Interviewer: A tyrosine sits on a helix in the middle of this site, with greasy and acidic side chains around it. The target is ParE, a plasmid stabilization system protein from Brevundimonas, and the binder is a nanobody.

Target sequence: MKVRLSAQARTDLLGHIAWLDDRSPSAADRAEAAIYLAIDLLTLFPLSGSSCADSTRQFPVRFGRDGYVLRYQVMPDHLLVRRIFHSRQERD

Starting nanobody: EVQLVESGGGLVQAGGSLGLSCSASGLTSSNPIMGWYRQAPGKQREFVARIFGGFLRRYADTVKGRFTISRDNAKNTVYLQMNSLKPEDTAVYYCSSDSLLQGEYWGQGTLVTVSS

A model of the two together, with the target as the first chain:
């Protein structure tokens, strides 16, 4: 299954990575990898996330104390990552 | 079992170009993280480039603008196009893959020598 990121999800990712890179470049690299590995898993098991509104799902990515949450949608021919939230970030 | 086989290494003069390829077999993940690392004599292995999802690319600062990573999803092959090569690019180049289902794998490496 192909992967696509929305424009907002790309912005979310870049923001999270930049925030970490300013503090610890090695942590930034590991966080990016953790997010990608979770997205890859979802392309194999797309229903692993919890159902949300608007036919979206959410999947947690553990990283450090907090981690991230992937909001995604299963499309006919790809997995669309809609948002990438920090775990303590307000969502909706 | 995942197997990664690099090819395309060789001797090239400074300022020249060289393309590396990595053929992958045994991958069960649809979108593994694929990448290139290199190790010069007496140095630690260092990150060069990685690709995810066919379009999300990251490069080490020392190669940005000169190297391009790409993936042919149909062939399970990852490429590294190296332009404007410098003697400090001399190293053994390793292909890598990573996924939650299968973990991390490495190729045997291919030697790139850039002469001044």
């Amino acid at each position: 299954m192909k992967v696509r990121l929305s424009a907002q999800a790309r912005t979310d990712l870049l923001g999270h990575i930049a925030w970490l890179d300013d503090r610890s470049p090695s942590a930034a690299d590991r966080a990016e990898a953790a997010i990608y590995l979770a997205i890859d898993l979802l392309t194999l098991f797309p229903l692993s996330g919890s159902s949300c509104a608007d036919s979206t799902r959410q999947f947690p990515v553990r990283f450090g104390r907090d981690g991230y949450v992937l909001r995604y949608q299963v499309m006919p021919d790809h997995l669309l990552v809609r948002r990438i939230f920090h775990s303590r970030q307000e969502r909706d | 079992e995942v197997q990664l086989v690099e090819s395309g290494g060789g001797l090239v003069q400074a300022g020249g170009s060289l393309g590396l390829s990595c053929s992958a077999s045994g991958l069960t993940s649809s979108n593994p993280i694929m990448g290139w690392y290199r190790q010069a004599p007496g140095k630690q292995r260092e990150f060069v480039a990685r690709i995810f999802g066919g379009f999300l690319r990251r490069y080490a600062d020392t190669v940005k603008g000169r190297f391009t990573i790409s993936r042919d999803n149909a062939k399970n092959t990852v490429y590294l196009q190296m332009n404007s090569l410098k003697p400090e690019d001399t190293a053994v180049y390793y292909c890598s893959s990573d996924s939650l289902l299968q973990g991390e794998y490495w190729g045997q490496g291919t030697l790139v020598t850039v002469s001044s």

How do they meet?

Designer: Every structure and outcome here is a model's prediction, and none is a measurement. Numbering runs sequentially along each chain, with no antibody scheme. That tyrosine is the target's Y36, met by the binder's I33, F52 and L56. CDR1 hydrogen-bonds to target D40, CDR2 arginines pair with target E32, and CDR3 leucines cover target L37, L41, L44 and F45. Each candidate is compared with the parent sequence, the best design so far.

Interviewer: I need a binder at least as good as the parent sequence. Does G53E clear that bar?

Designer: No, it is predicted to fall far short. This CDR2 glycine has no steady target contact, yet with glutamate there the model cannot place the binder reliably. The loop may need glycine's small size or flexibility.

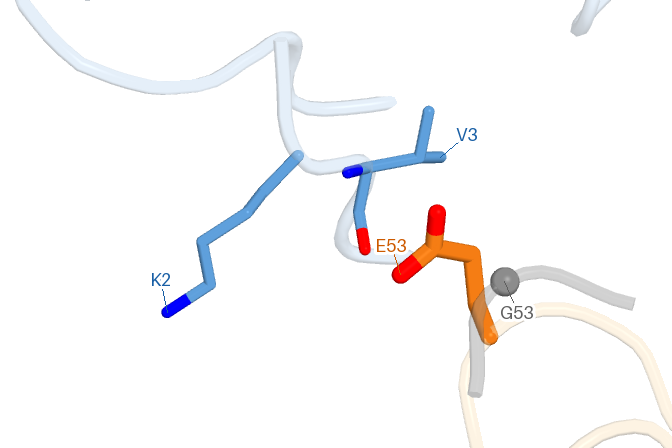
G53E near target K2 and V3, with the old side chain gray, the new one orange and target residues blue. Dashes in these pictures mark polar contacts in a single prediction; the text goes by what most predictions agree on, which may be fewer bonds.

Interviewer: Do N31F, F52V and L100I together strengthen the hold?

Designer: No, predicted binding gets much weaker, with no dependable pose. In the parent sequence, N31 hydrogen-bonds to target D40, T43 and the M1 backbone, F52 lies against target Y36 and I39, and L100 against target L37 and L41. Phenylalanine cannot make asparagine's side-chain bonds and valine has less reach, but the blame cannot be divided.

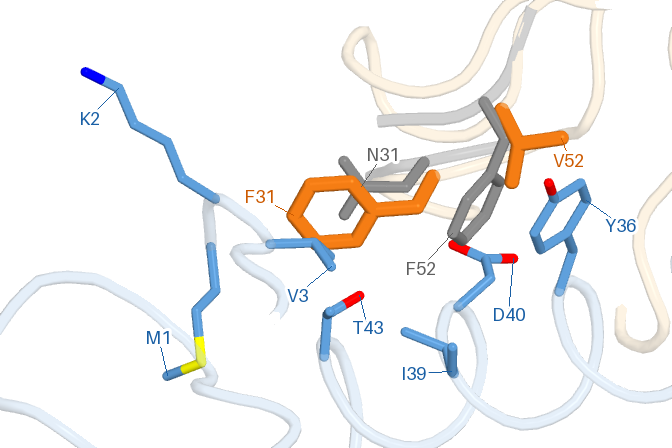
N31F and F52V laid onto the earlier pose, near target M1, V3, Y36, I39, D40 and T43.

Interviewer: Is R50S an upgrade?

Designer: No, a large predicted downgrade, and the pose becomes uncertain. Serine cannot replace R50's salt bridge from CDR2 to target E32, which this parent sequence seems to need.

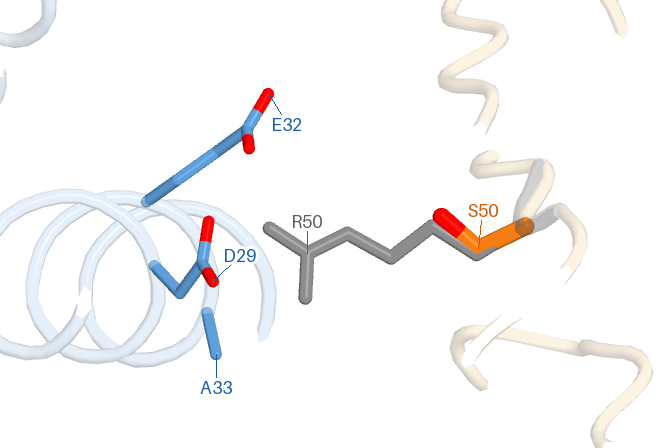
R50S laid onto the earlier pose, near target D29, E32 and A33.

Interviewer: Are R58I, D98Y and L101E harmful or helpful to the complex?

Designer: Very harmful, the model predicts, and it finds no convincing arrangement. R58I removes a salt bridge to target E32, D98Y adds bulk by target L37, and L101E brings charge to the greasy patch of target L41, L44 and F45. Any could contribute.

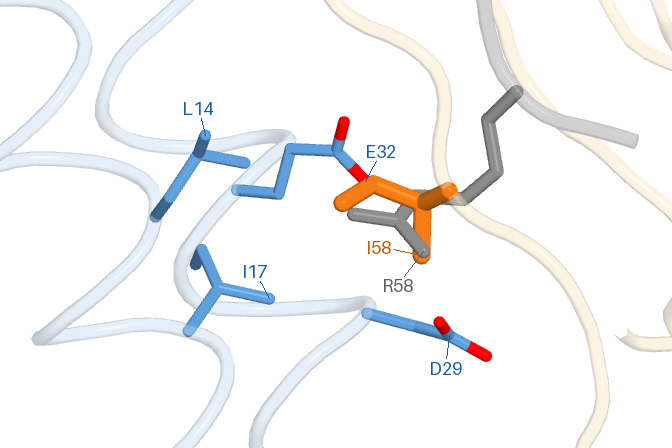
R58I near target L14, I17, D29 and E32.

Interviewer: What do T28I, G54D and D98R do to affinity?

Designer: They raise predicted affinity, and this candidate becomes the parent sequence. The contacts don't explain it: binder position 28 still grazes target L44, 54 has no steady partner, and 98 still rests on target L37. Arginine may suit the acidic helix better than aspartate, but no single substitution earns the credit.

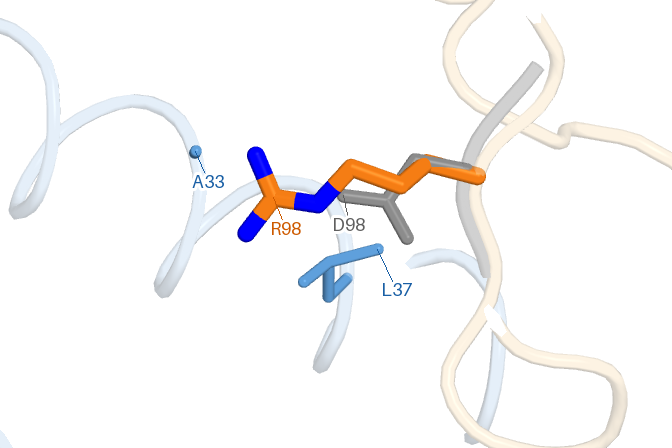
D98R near target A33 and L37.

Interviewer: Does I28V with P32A at least match that?

Designer: No, it falls far short in the prediction. These CDR1 positions lose their light touches on target L44 and D40. Binder Y37 and R50 gain contacts, but binder S29 and the N31 backbone lose hydrogen bonds to target D40, and R58 loses its bridge to target D29. Perhaps the rigid proline holds CDR1 in shape.

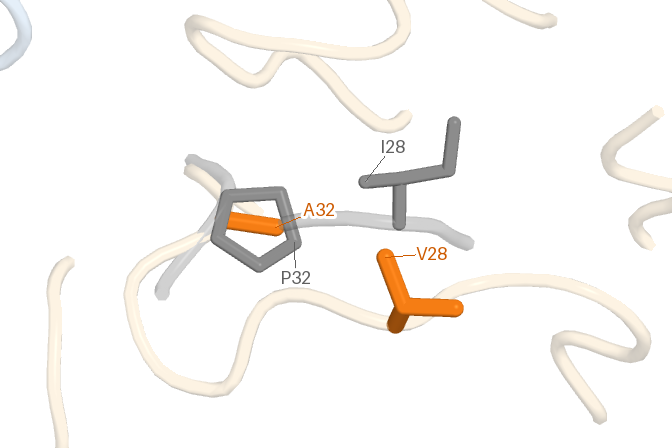
I28V and P32A, with the old binder laid onto the new pose and no target residue close enough to draw.

Interviewer: Does R50S strengthen binding in this parent sequence?

Designer: No, predicted binding stays roughly where it was, so the parent sequence stands. Serine gives up R50's bridges to target D29 and E32, but R58 pairs with both acids here and may be enough. The same substitution was costly earlier, so context matters.

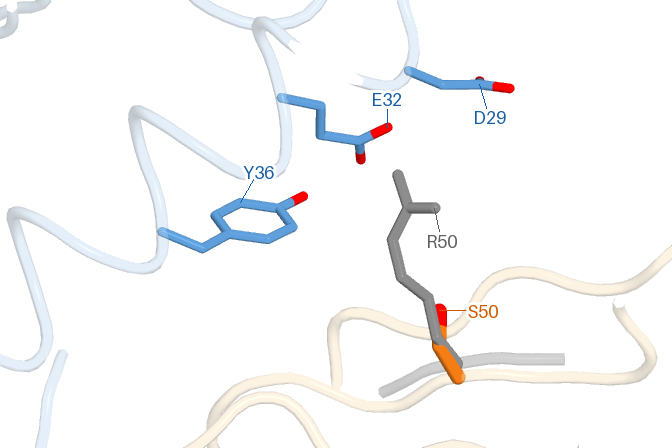
R50S near target D29, E32 and Y36.

Interviewer: Is R50S with R58K an upgrade?

Designer: Yes, a predicted upgrade, and both carry forward. S50 has no steady contact, while K58 keeps the bridges to target D29 and E32. Since R50S alone is neutral, the lysine appears to make the difference, at least alongside serine. The unchanged partners don't reveal why.

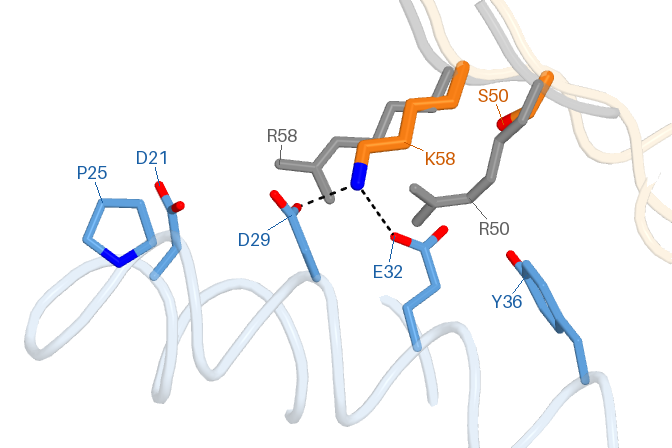
R58K and R50S near target D29, E32 and Y36.

Interviewer: Do I28V, S29Y and F52L harm or help?

Designer: They do great harm in the model, leaving no trustworthy pose. I28 only brushes target L44, but binder S29 hydrogen-bonds to target D40 and F52 covers target Y36 and I39. Crowding that bond or losing the ring could each be responsible.

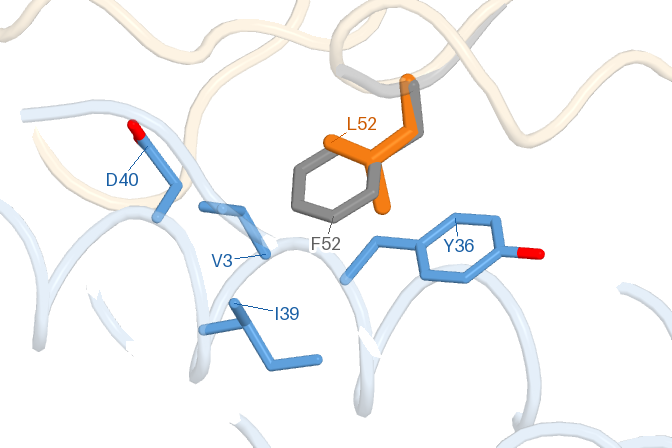
F52L laid onto the earlier pose, near target V3, Y36, I39 and D40.

Interviewer: How do I28Y and L101F affect affinity?

Designer: They sharply lower predicted affinity. Y28 loses the touch on target L44, while F101 extends from grazing that residue to covering target L41, L44 and F45. Meanwhile binder N31, L56 and L100 lose contacts with target T43, L5 and L37, respectively. The added bulk may shift the whole binder.

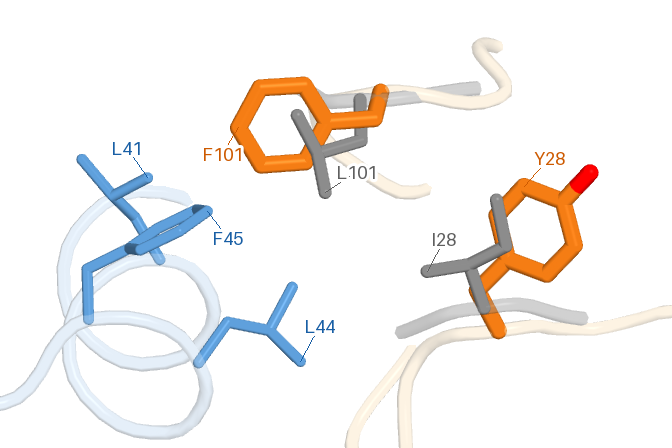
L101F and I28Y near target L41, L44 and F45.

Interviewer: Does F55Y meet the bar?

Designer: Yes, it is predicted to surpass it, and joins the parent sequence. In CDR2, F55 lies against target V3, R4, L5 and R10. Tyrosine keeps the R4 contact and hydrogen-bonds to the L5 backbone. Binder D54 now forms a salt bridge with target R4, and F52 reaches target V3. The hydroxyl plausibly settles the loop against this strand.

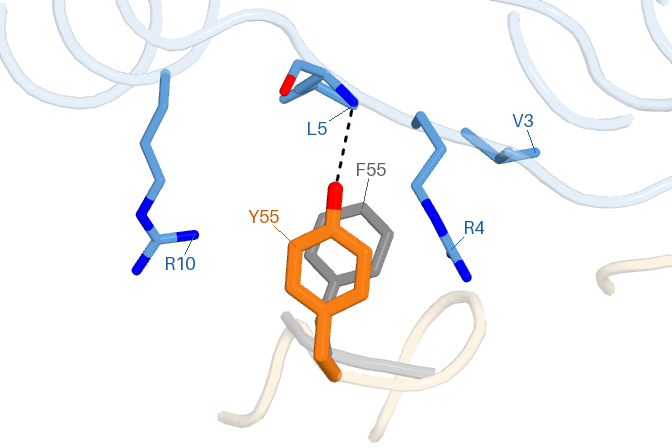
F55Y near target V3, R4, L5 and R10.

Interviewer: Does L100I tighten the grip?

Designer: No, modelled binding is about the same, and it is not kept. This CDR3 position retains target L41 and trades target L37 for D40, including a backbone hydrogen bond. Binder S30 gains a bond to target M1, but N31 loses contacts with target D40 and F52 with target V3. The changes seem to cancel.

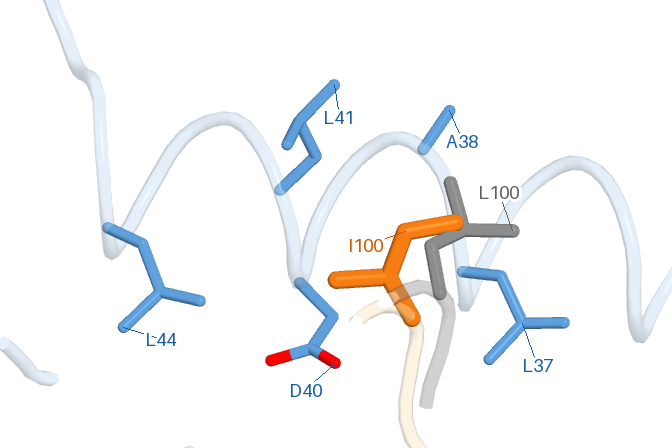
L100I near target L37, D40, L41 and L44.

Interviewer: Is P32H with K58Y a step up?

Designer: No, a big predicted step down, with no reliable placement. Tyrosine lacks K58's charge for target D29 and E32, and histidine replaces the binder's proline beside target D40. Either could be costly.

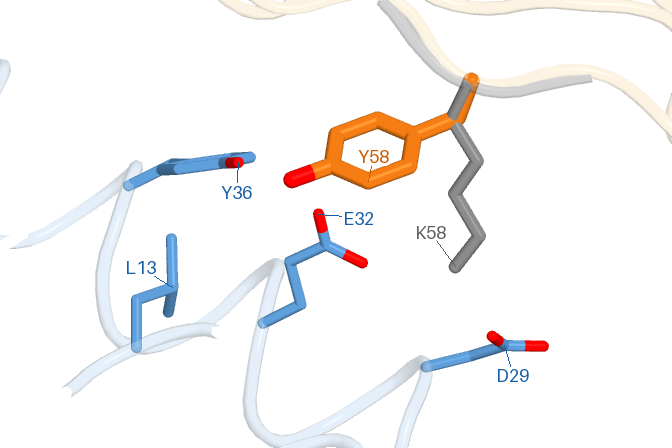
K58Y laid onto the earlier pose, near target L13, D29, E32 and Y36.

Interviewer: Are S30E and I33Y harmful or helpful?

Designer: Strongly harmful, by prediction. E30 gains a hydrogen bond to the target's M1 backbone and leans on its L44, where serine makes only glancing contact. But binder I33 fits against target A33, Y36 and L37, whereas tyrosine keeps only A33, and binder N31 and F52 both lose target V3. The ring may be too large, though the glutamate could share the blame.

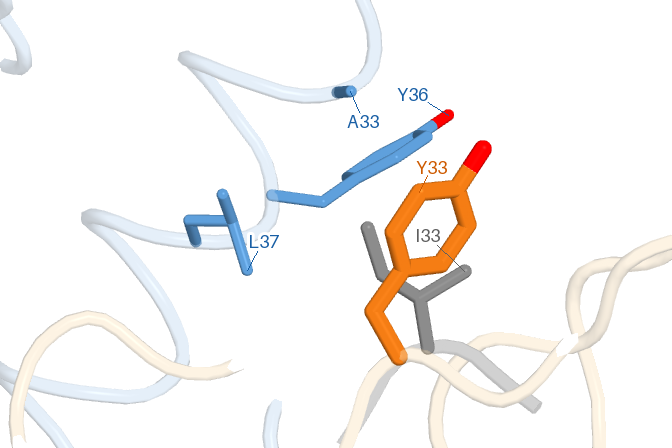
I33Y near target A33, Y36 and L37.

Interviewer: What do F52Y and L100K do to affinity?

Designer: Predicted affinity drops steeply, and the pose is in doubt. F52 sits among target V3, Y36 and I39, and L100 on target L37 and L41. Both substitutions put polar groups on largely greasy surfaces, a likely penalty.

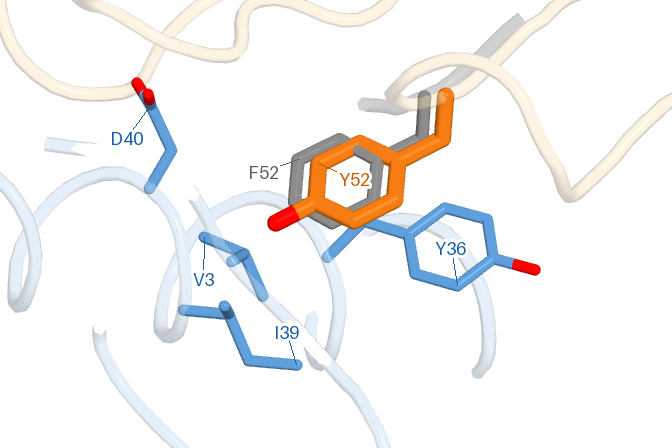
F52Y near target V3, Y36, I39 and D40.

Interviewer: Is L101I at least as good as the parent sequence?

Designer: Yes, it is predicted to match it, so leucine stays. Isoleucine keeps target L44 and adds target L41. This patch seems content with either similarly sized hydrophobe.

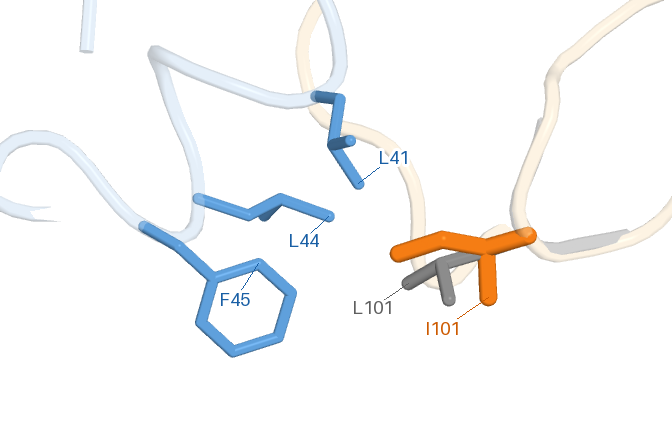
L101I near target L41, L44 and F45.

Interviewer: Do P32Q and L56Y strengthen binding?

Designer: No, predicted binding is far weaker, and the model settles on no credible complex. L56 nestles against target L5 and Y36, where tyrosine may not fit. The proline beside target D40 is also gone again, so the cause is ambiguous.

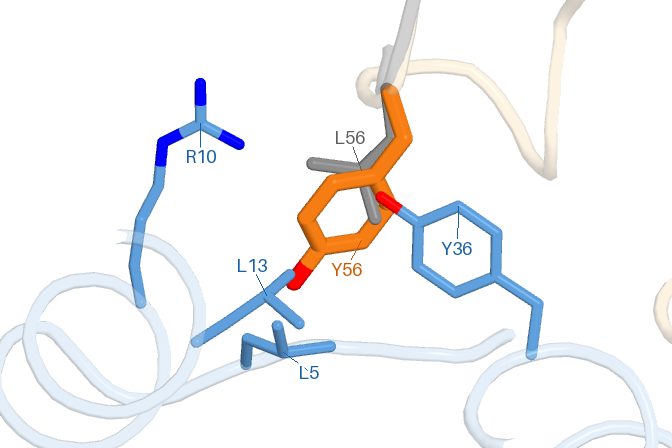
L56Y laid onto the earlier pose, near target L5, R10, L13 and Y36.

Interviewer: Is D54G with R98Y an upgrade?

Designer: No, a large predicted downgrade, without a dependable pose. Glycine removes D54's bridge to target R4, and tyrosine replaces a flexible, charged side chain on target L37. Their effects can't be separated here.

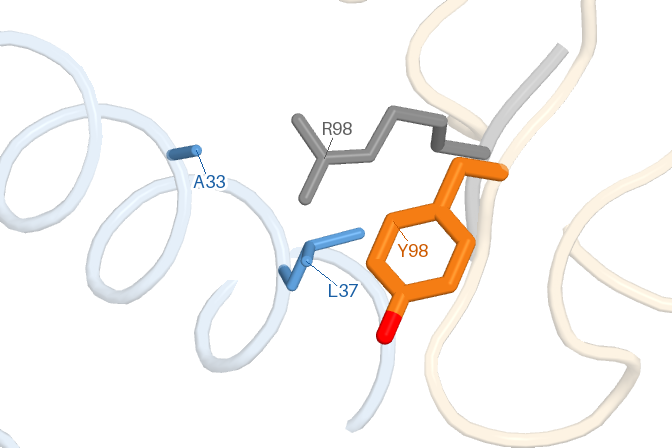
R98Y near target A33 and L37.

Interviewer: Does D54V harm or help the complex?

Designer: It is predicted to harm it. Valine loses the salt bridge to target R4 and finds no steady partner, and binder F52 slips off target V3. The aspartate appears to help hold CDR2 against the strand.

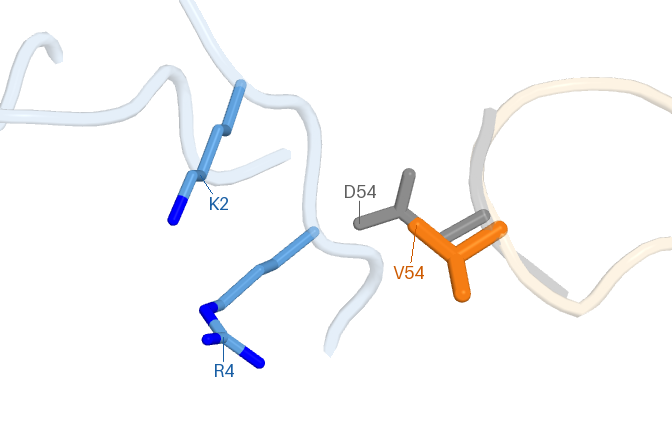
D54V near target K2 and R4.

Interviewer: Which design comes out best overall?

Designer: The one carrying T28I, R50S, G54D, F55Y, R58K and D98R. It is predicted to be far better than the start, with a confidently modelled interface.

Final nanobody: EVQLVESGGGLVQAGGSLGLSCSASGLISSNPIMGWYRQAPGKQREFVASIFGDYLRKYADTVKGRFTISRDNAKNTVYLQMNSLKPEDTAVYYCSSRSLLQGEYWGQGTLVTVSS

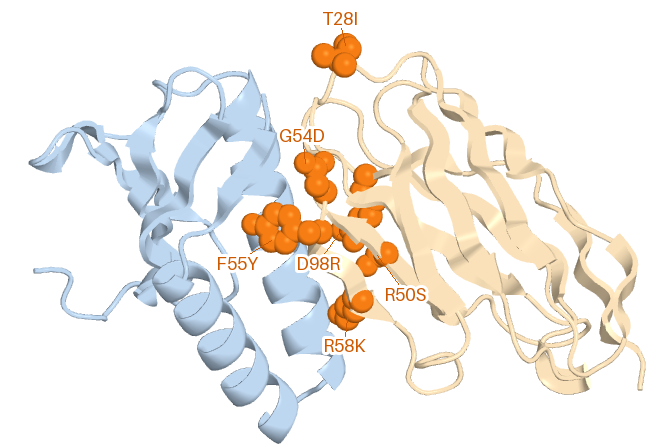
The whole final complex, with the target pale blue, the binder pale orange and side chains that differ from the start as orange spheres.

Interviewer: What does this target want from a binder?

Designer: The predictions favor hydrophobic side chains along its helix: binder I33, F52 and L56 around target Y36, and leucine or isoleucine at 100 and 101 toward target L41 and L44. Small polar residues, binder S29 and N31, suit target D40. At the edges, they favor K58 for target D29 and E32, D54 for target R4, and Y55 for the target's L5 backbone. R98 rests on target L37, though its own contribution is never isolated.

They disfavor glutamate in place of binder G53 and valine in place of D54. With less certainty, because the substitutions come in groups, they also argue against replacing binder P32, losing the positive charge at 58, putting charge on the greasy CDR3 positions, or swapping aliphatic contact residues for bulky rings.